The target is a bacterial PH domain-containing protein.

Target sequence: MSNAVEISEPAALEIENWLRSLKNTVKVKNVERDPIFQKMDVDLIWTTKKDSYKIEIKADQWHKTGNFFFETLSNEEKKTPGCFMYTEADLLFYYFVEMKRLYILPMPQTRKWFLSKKAKFKERATTTPVNGGYYTTVGKLVPIDLVLREVRSVKQVQLQ

Starting minibinder sequence: NKEEKLEEIKEYVKESLKFLKKLINPLISKDKSIGDEKREEIKELIKEQFTMFVKRVKRMLKKL

This is the structural model for those sequences.
Amino acid sequence: MSNAVEISEPAALEIENWLRSLKNTVKVKNVERDPIFQKMDVDLIWTTKKDSYKIEIKADQWHKTGNFFFETLSNEEKKTPGCFMYTEADLLFYYFVEMKRLYILPMPQTRKWFLSKKAKFKERATTTPVNGGYYTTVGKLVPIDLVLREVRSVKQVQLQ
Amino acid sequence: NKEEKLEEIKEYVKESLKFLKKLINPLISKDKSIGDEKREEIKELIKEQFTMFVKRVKRMLKKL
Repeated sequence: MSNAVEISEPAALEIENWLRSLKNTVKVKNVERDPIFQKMDVDLIWTTKKDSYKIEIKADQWHKTGNFFFETLSNEEKKTPGCFMYTEADLLFYYFVEMKRLYILPMPQTRKWFLSKKAKFKERATTTPVNGGYYTTVGKLVPIDLVLREVRSVKQVQLQ
Repeated sequence: NKEEKLEEIKEYVKESLKFLKKLINPLISKDKSIGDEKREEIKELIKEQFTMFVKRVKRMLKKL
């Protein structure tokens, strides 16, 4: 299993390159290391000719499960809210790195939909080793096909 | 329908103002950890975000 840094940095670069290739893009600003935006769980600011979007990127290796993993707790031991619950982004870019498949999920619409159905989804906890111990991430397995059927304006993109 | 469109506008305005406030708060703070260059960067971002906010609200109101 790759650590989150190992797959998230290449994913962000691939998404930035794709966004910069779009004709309507004015600029893409990477703010993932900016403390102001880290507090908002926002990675990119994408400015087009008409609109500005705050983007959170979630990289995932496991497309074959057919599920998104929407994190509700990022650290179960401390009861810290997960990025899906806390992000202030307009768009969640859920990127399956091996397949290079990007799902663009409108927020807060997707979060509102998820909360209306939360009891129906299977829960999973995953443990990540870190220097000095472990932390446990808790989330819900949410079928991709269900989100595509029920949440309006979800986009799919196949990157190179 | 008009009721759904009004709720979308209200939610967009609420979230946009929340974001702008978070950008403004560091500027009114006397926290020395933010230098002059960062303050100017934040000011430019606020200007850009506010411009895009106004444009978007105008488009949404036209579609009512």

All structures and outcomes here are computed predictions, plausible but untested by experiment.

## Trial 1: Arg59

True or false: changing binder arginine 59 to histidine would improve on the starting design, our baseline?

Result: False; predicted binding is far worse. In the binder's second helix, Arg59 forms a salt bridge with target Asp51, rests against target Lys50 and hydrogen-bonds to its backbone. Histidine, shorter and mostly neutral, probably cannot replace these links, and the variant finds no reliable placement.

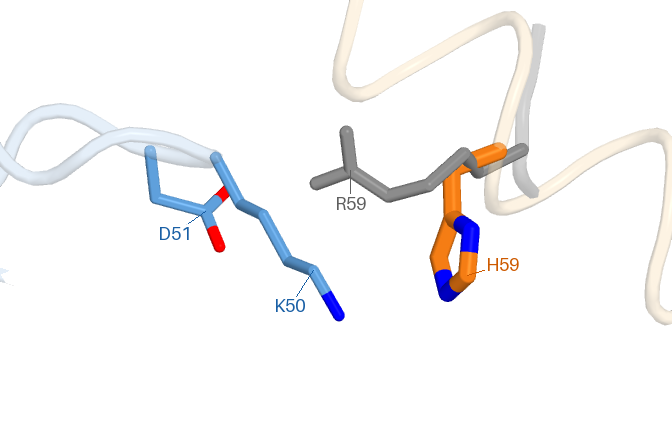
Arginine 59 to histidine, with the old side chain gray, the new one orange, and target Lys50 and Asp51 blue. Throughout, dashed lines are the polar contacts of just the one model drawn; the text counts only contacts that most of the models share.

## Trial 2: Lys38 and Arg59

If built, would a binder with lysine 38 to aspartate and arginine 59 to glutamate beat the baseline?

Result: Probably not; it would fall far short. Both second-helix residues originally pair with target aspartates, Asp34 and Asp51 respectively. Reversing their charges plausibly brings repulsion, but the variant's placement is uncertain and the two effects cannot be separated.

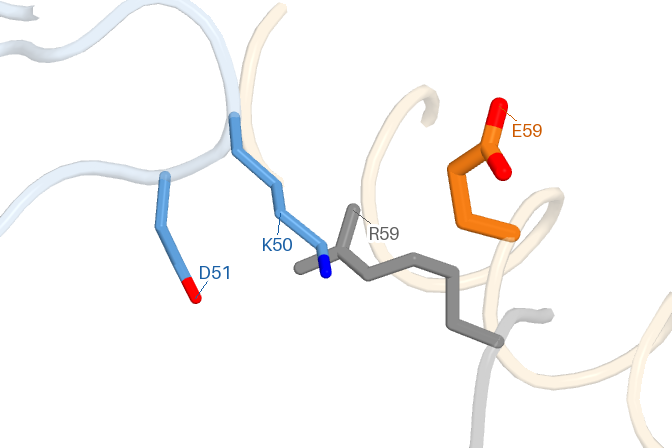
Arginine 59 to glutamate, beside target Lys50 and Asp51.

## Trial 3: Met52

Would you say methionine 52 to phenylalanine makes a better or a worse binder?

Result: A better binder, by prediction, and the new baseline. This second-helix position keeps its contacts with target Lys50, Asp51 and Ser52 and adds Thr47. A broad, rigid ring probably covers the patch better than flexible methionine.

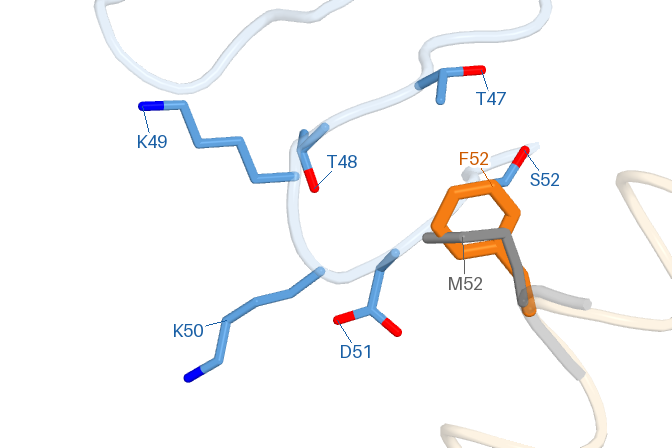
Methionine 52 to phenylalanine, with target Thr47 through Ser52.

## Trial 4: Gln49

Does changing binder glutamine 49 to asparagine improve binding?

Result: No, a large predicted regression. From the second helix, Gln49 hydrogen-bonds to target Ser52, whereas Asn49 only grazes target Lys54. The amide remains, but a side chain one carbon shorter apparently cannot reach its partner.

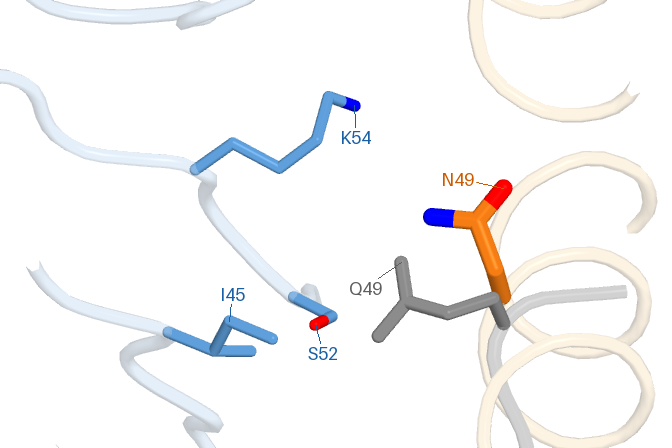
Glutamine 49 to asparagine, near target Ile45, Ser52 and Lys54.

## Trial 5: Lys38

True or false: a binder with lysine 38 to leucine would outperform the baseline?

Result: False; it is expected to underperform badly. The salt bridge to target Asp34 gives way to a glancing contact, suggesting that a hydrophobic side chain offers this acidic loop residue little.

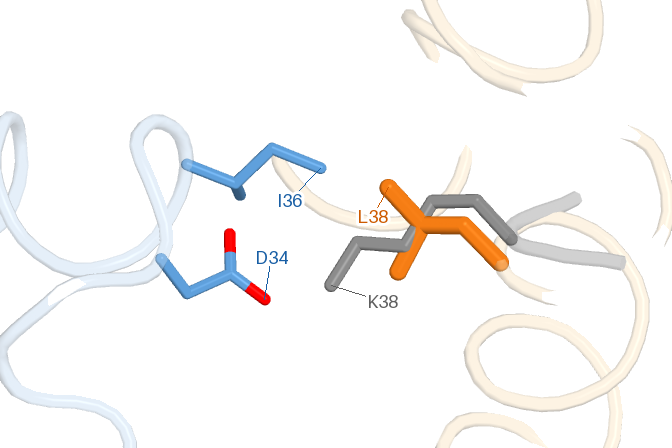
Lysine 38 to leucine, with target Asp34 and Ile36.

## Trial 6: Phe19

Suppose we change binder phenylalanine 19 to glutamate: would that beat the baseline?

Result: Probably not; predicted binding falls sharply. Phe19, in the first helix, nestles against target Phe37, Met40 and Lys54. Burying a charge in this largely greasy patch is likely costly, and no dependable binding arrangement emerges.

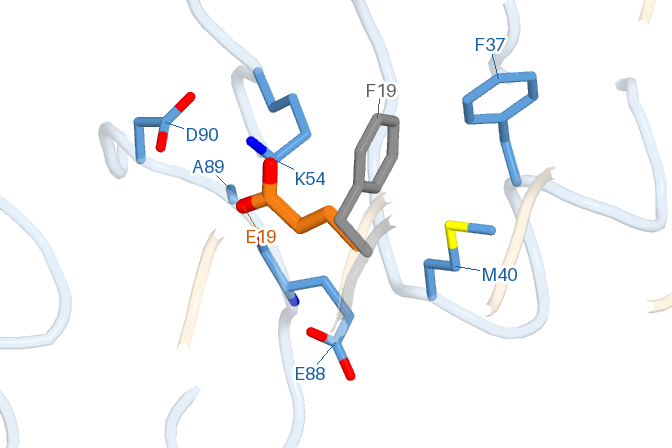
Phenylalanine 19 to glutamate, overlaid on the earlier design's pose near target Phe37, Met40 and Lys54.

## Trial 7: Phe52

Can you judge whether phenylalanine 52 to tyrosine makes the binder better or worse?

Result: Neither; predicted binding is comparable, so Phe52 stays. Tyrosine touches the same target residues and adds a hydrogen bond to the backbone of target Thr48. That bond may merely repay the cost of taking water away from the polar groups.

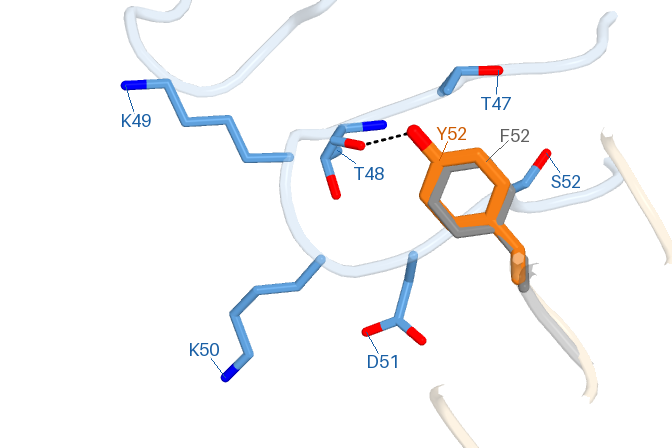
Phenylalanine 52 to tyrosine, with target Thr47 through Ser52.

## Trial 8: Leu23

Is binder leucine 23 to phenylalanine an improvement?

Result: No, modelled binding is much worse. First-helix Leu23 lies against target Phe37 and Met40. The ring keeps both and adds target Ile36, while binder Glu15 leaves target Pro108. These contacts do not explain so large a drop.

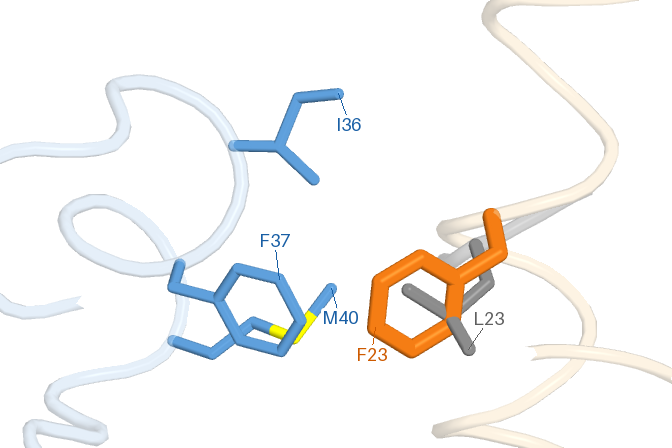
Leucine 23 to phenylalanine, against target Ile36, Phe37 and Met40.

## Trial 9: Lys38

True or false: changing binder lysine 38 to glutamate would strengthen binding?

Result: False; predicted binding is worse. A like charge now faces target Asp34, and binder Glu41 loses its salt bridge to target Lys29. Since neutral leucine fares worse still, losing lysine's pairing is a likelier common cause than repulsion.

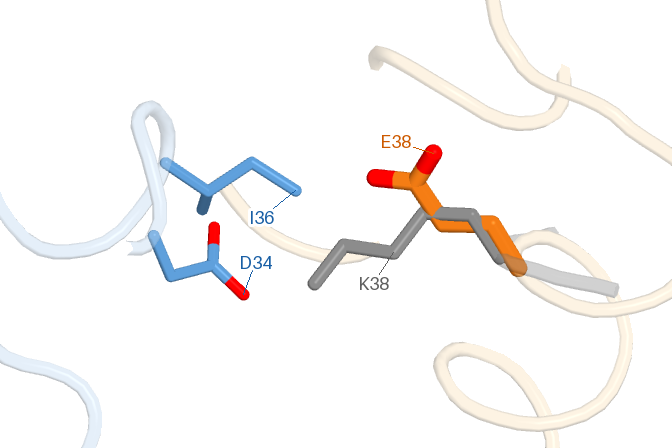
Lysine 38 to glutamate, near target Asp34 and Ile36.

## Trial 10: Leu45 and Arg59

Would a binder built with leucine 45 to isoleucine and arginine 59 to glycine beat the baseline?

Result: Probably not; it would fall short. Binder Ile45, in the second helix, keeps leucine's contacts with target Phe37 and Ile45 and adds Lys29. Gly59 gives up arginine's links to target Lys50 and Asp51. That loss is the likelier cause, though neither substitution is tested alone.

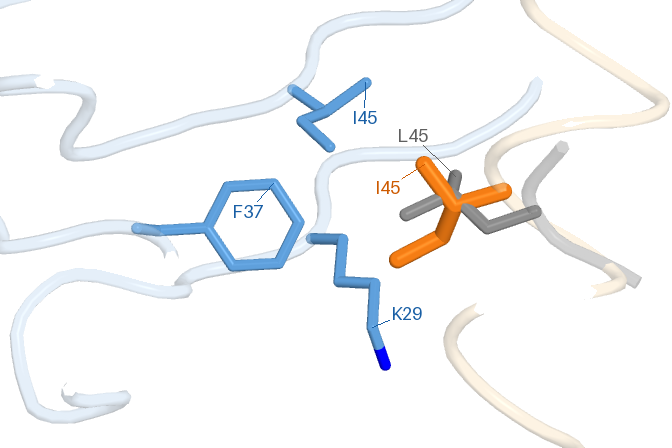
Binder leucine 45 to isoleucine, with target Lys29, Phe37 and Ile45.

## Trial 11: Phe19 and Phe52

Do phenylalanine 19 to tryptophan and phenylalanine 52 to isoleucine make a better or a worse binder?

Result: A far worse binder, by prediction. Trp19 keeps the old contacts and also reaches target Ile45, while Ile52 loses target Thr47 and Lys50. Excess bulk at 19, reduced coverage at 52, or both could be responsible.

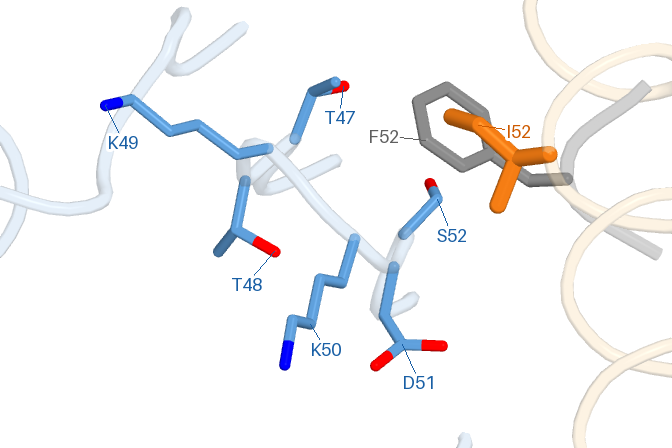
Phenylalanine 52 to isoleucine, with target Thr47 through Ser52.

## Trial 12: Arg59

Does binder arginine 59 to proline represent an improvement?

Result: No, a steep computed decline. Proline makes no lasting contact, forfeiting the bonds to target Asp51 and the Lys50 backbone. Lacking a backbone amide hydrogen, it may also disturb the helix.

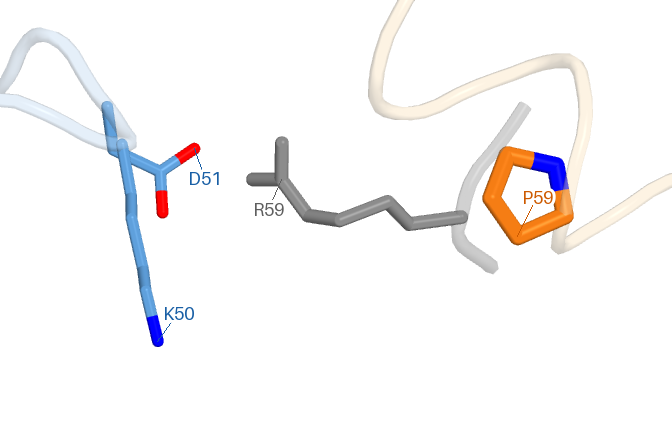
Arginine 59 to proline, near target Lys50 and Asp51.

## Trial 13: Glu15

True or false: a binder with glutamate 15 to lysine would outperform the baseline?

Result: False; they are predicted to tie, so Glu15 stays. This first-helix glutamate touches target Pro108 and sits near like-charged Glu88. Lysine instead pairs with target Asp90, but the better charge match may only offset the lost packing.

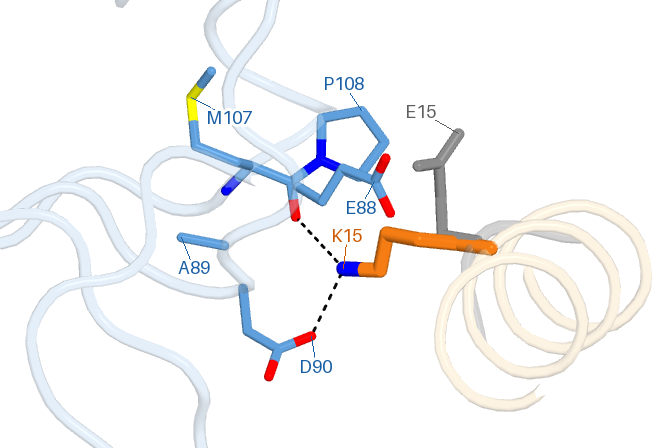
Glutamate 15 to lysine, with target Glu88, Asp90 and Pro108.

## Trial 14: Lys22 and Leu45

If we combine lysine 22 to arginine with leucine 45 to isoleucine, would the binder beat the baseline?

Result: Most likely, yes, and both join the baseline. First-helix Arg22 retains lysine's contact with target Met40 and salt bridge to Glu88, and its longer side chain hydrogen-bonds to the backbone of target Lys39. Binder Ile45 again adds target Lys29. Either or both may supply the gain.

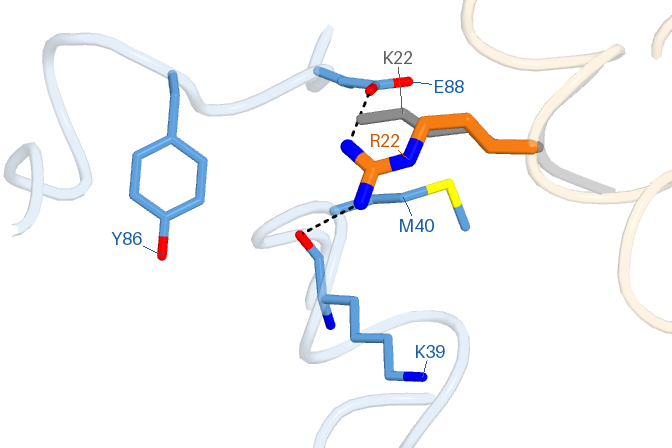
Lysine 22 to arginine, with target Lys39, Met40, Tyr86 and Glu88.

## Trial 15: Phe19 and Leu23

How would you rate phenylalanine 19 to tyrosine with leucine 23 to arginine: a better or a worse binder?

Result: A much worse one, in the prediction. The variant cannot be placed with confidence. Both original residues cover target Phe37 and Met40, which probably tolerate a hydroxyl or a charge poorly, though each substitution's share is unknown.

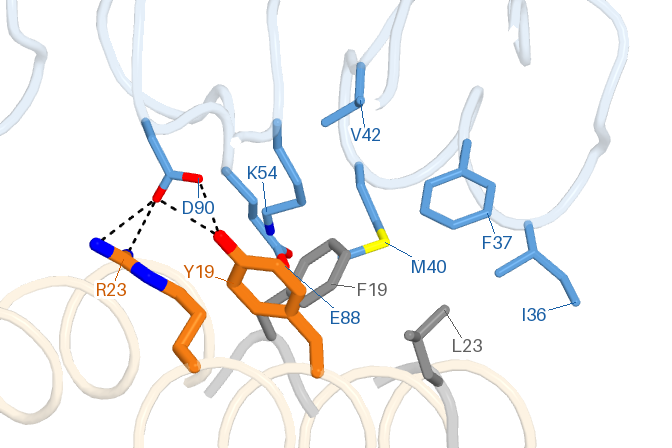
Phenylalanine 19 to tyrosine and leucine 23 to arginine, near target Phe37, Met40 and Lys54.

## Trial 16: Glu15

Does changing binder glutamate 15 to phenylalanine improve binding?

Result: Yes, a predicted improvement, which becomes the baseline. Glu15 by now only brushes target Pro108, whereas the ring lies against target Tyr86, Glu88 and Arg111. Binder Glu11 also gains a salt bridge to that arginine. The added packing seems to outweigh contacts lost by binder Arg22, Ile42 and Ile45.

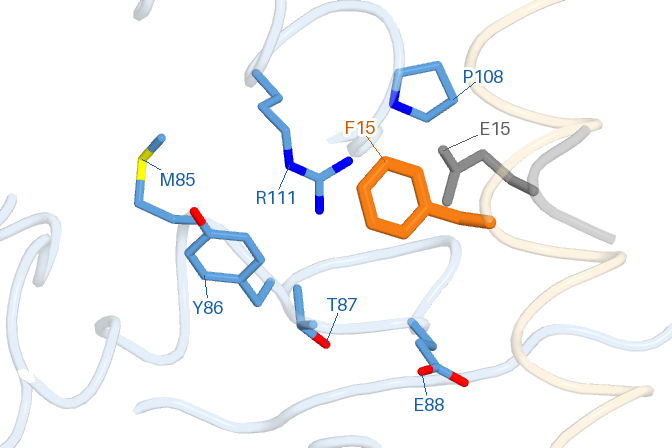
Glutamate 15 to phenylalanine, with target Tyr86, Glu88, Pro108 and Arg111.

## Trial 17: Glu41 and Arg59

True or false: a binder with glutamate 41 to tyrosine and arginine 59 to histidine would surpass the baseline?

Result: False; expected binding is far weaker. Second-helix Tyr41 touches target Lys29 and Val31 but lacks glutamate's salt bridge to that lysine, and His59 lets go of target Asp51. The lost charge pairs probably hurt; histidine alone is already damaging in trial 1.

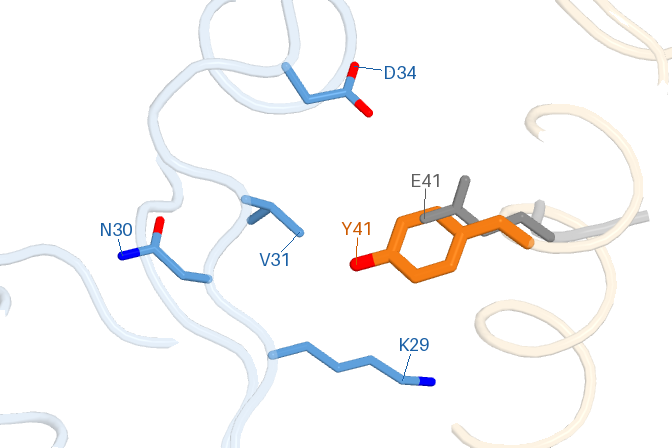
Glutamate 41 to tyrosine, near target Lys29, Val31 and Asp34.

## Trial 18: Phe15

Assuming a binder with phenylalanine 15 to aspartate were built, would it beat the baseline?

Result: Probably not; it would do worse. Aspartate skims target Pro108 and loses the ring's contacts with target Tyr86, Glu88 and Arg111. This resembles the earlier glutamate and supports the inference that broad packing helps here.

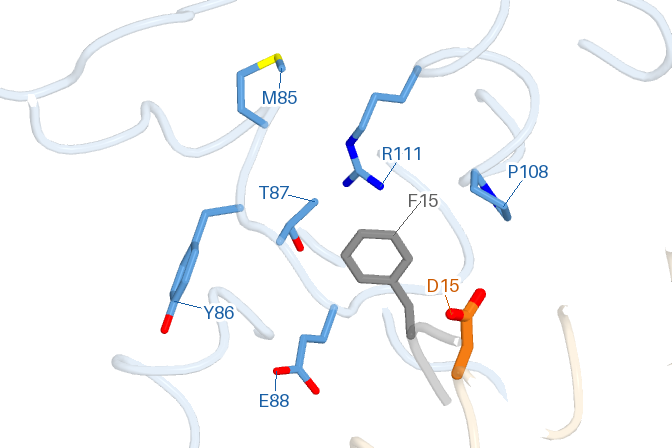
Phenylalanine 15 to aspartate, with target Tyr86, Glu88, Pro108 and Arg111.

## What does this target want?

The best design carries glutamate 15 to phenylalanine, lysine 22 to arginine, leucine 45 to isoleucine and methionine 52 to phenylalanine. It is predicted to bind far better than the start, with a confidently modelled interface.

Final sequence: NKEEKLEEIKEYVKFSLKFLKRLINPLISKDKSIGDEKREEIKEIIKEQFTFFVKRVKRMLKKL

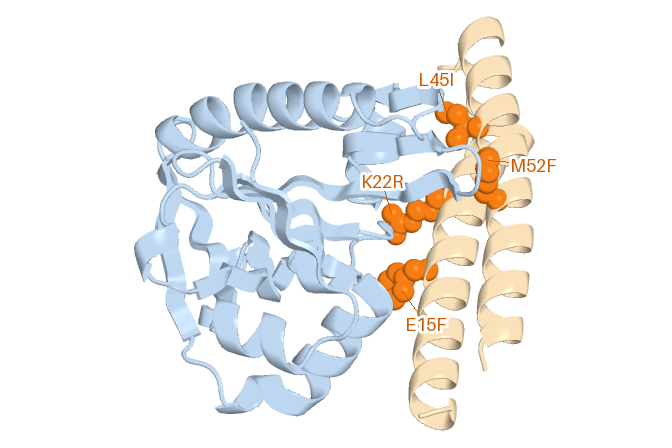
The final complex, with the target pale blue, the binder pale orange and the substituted side chains as orange spheres.

On the binder's first helix, the predictions favor hydrophobic packing: Phe19 and Leu23 over target Phe37 and Met40, and Phe15 against target Tyr86, Glu88 and Arg111. On the second, they favor an aromatic ring at 52, Gln49 to reach target Ser52, and positive Lys38 and Arg59 facing target Asp34 and Asp51. Binder Arg22 and Ile45 are favored as a pair.

The predictions argue against putting charge into the hydrophobic patch, enlarging binder Leu23, shortening Gln49, or giving up the salt bridges at 38 and 59.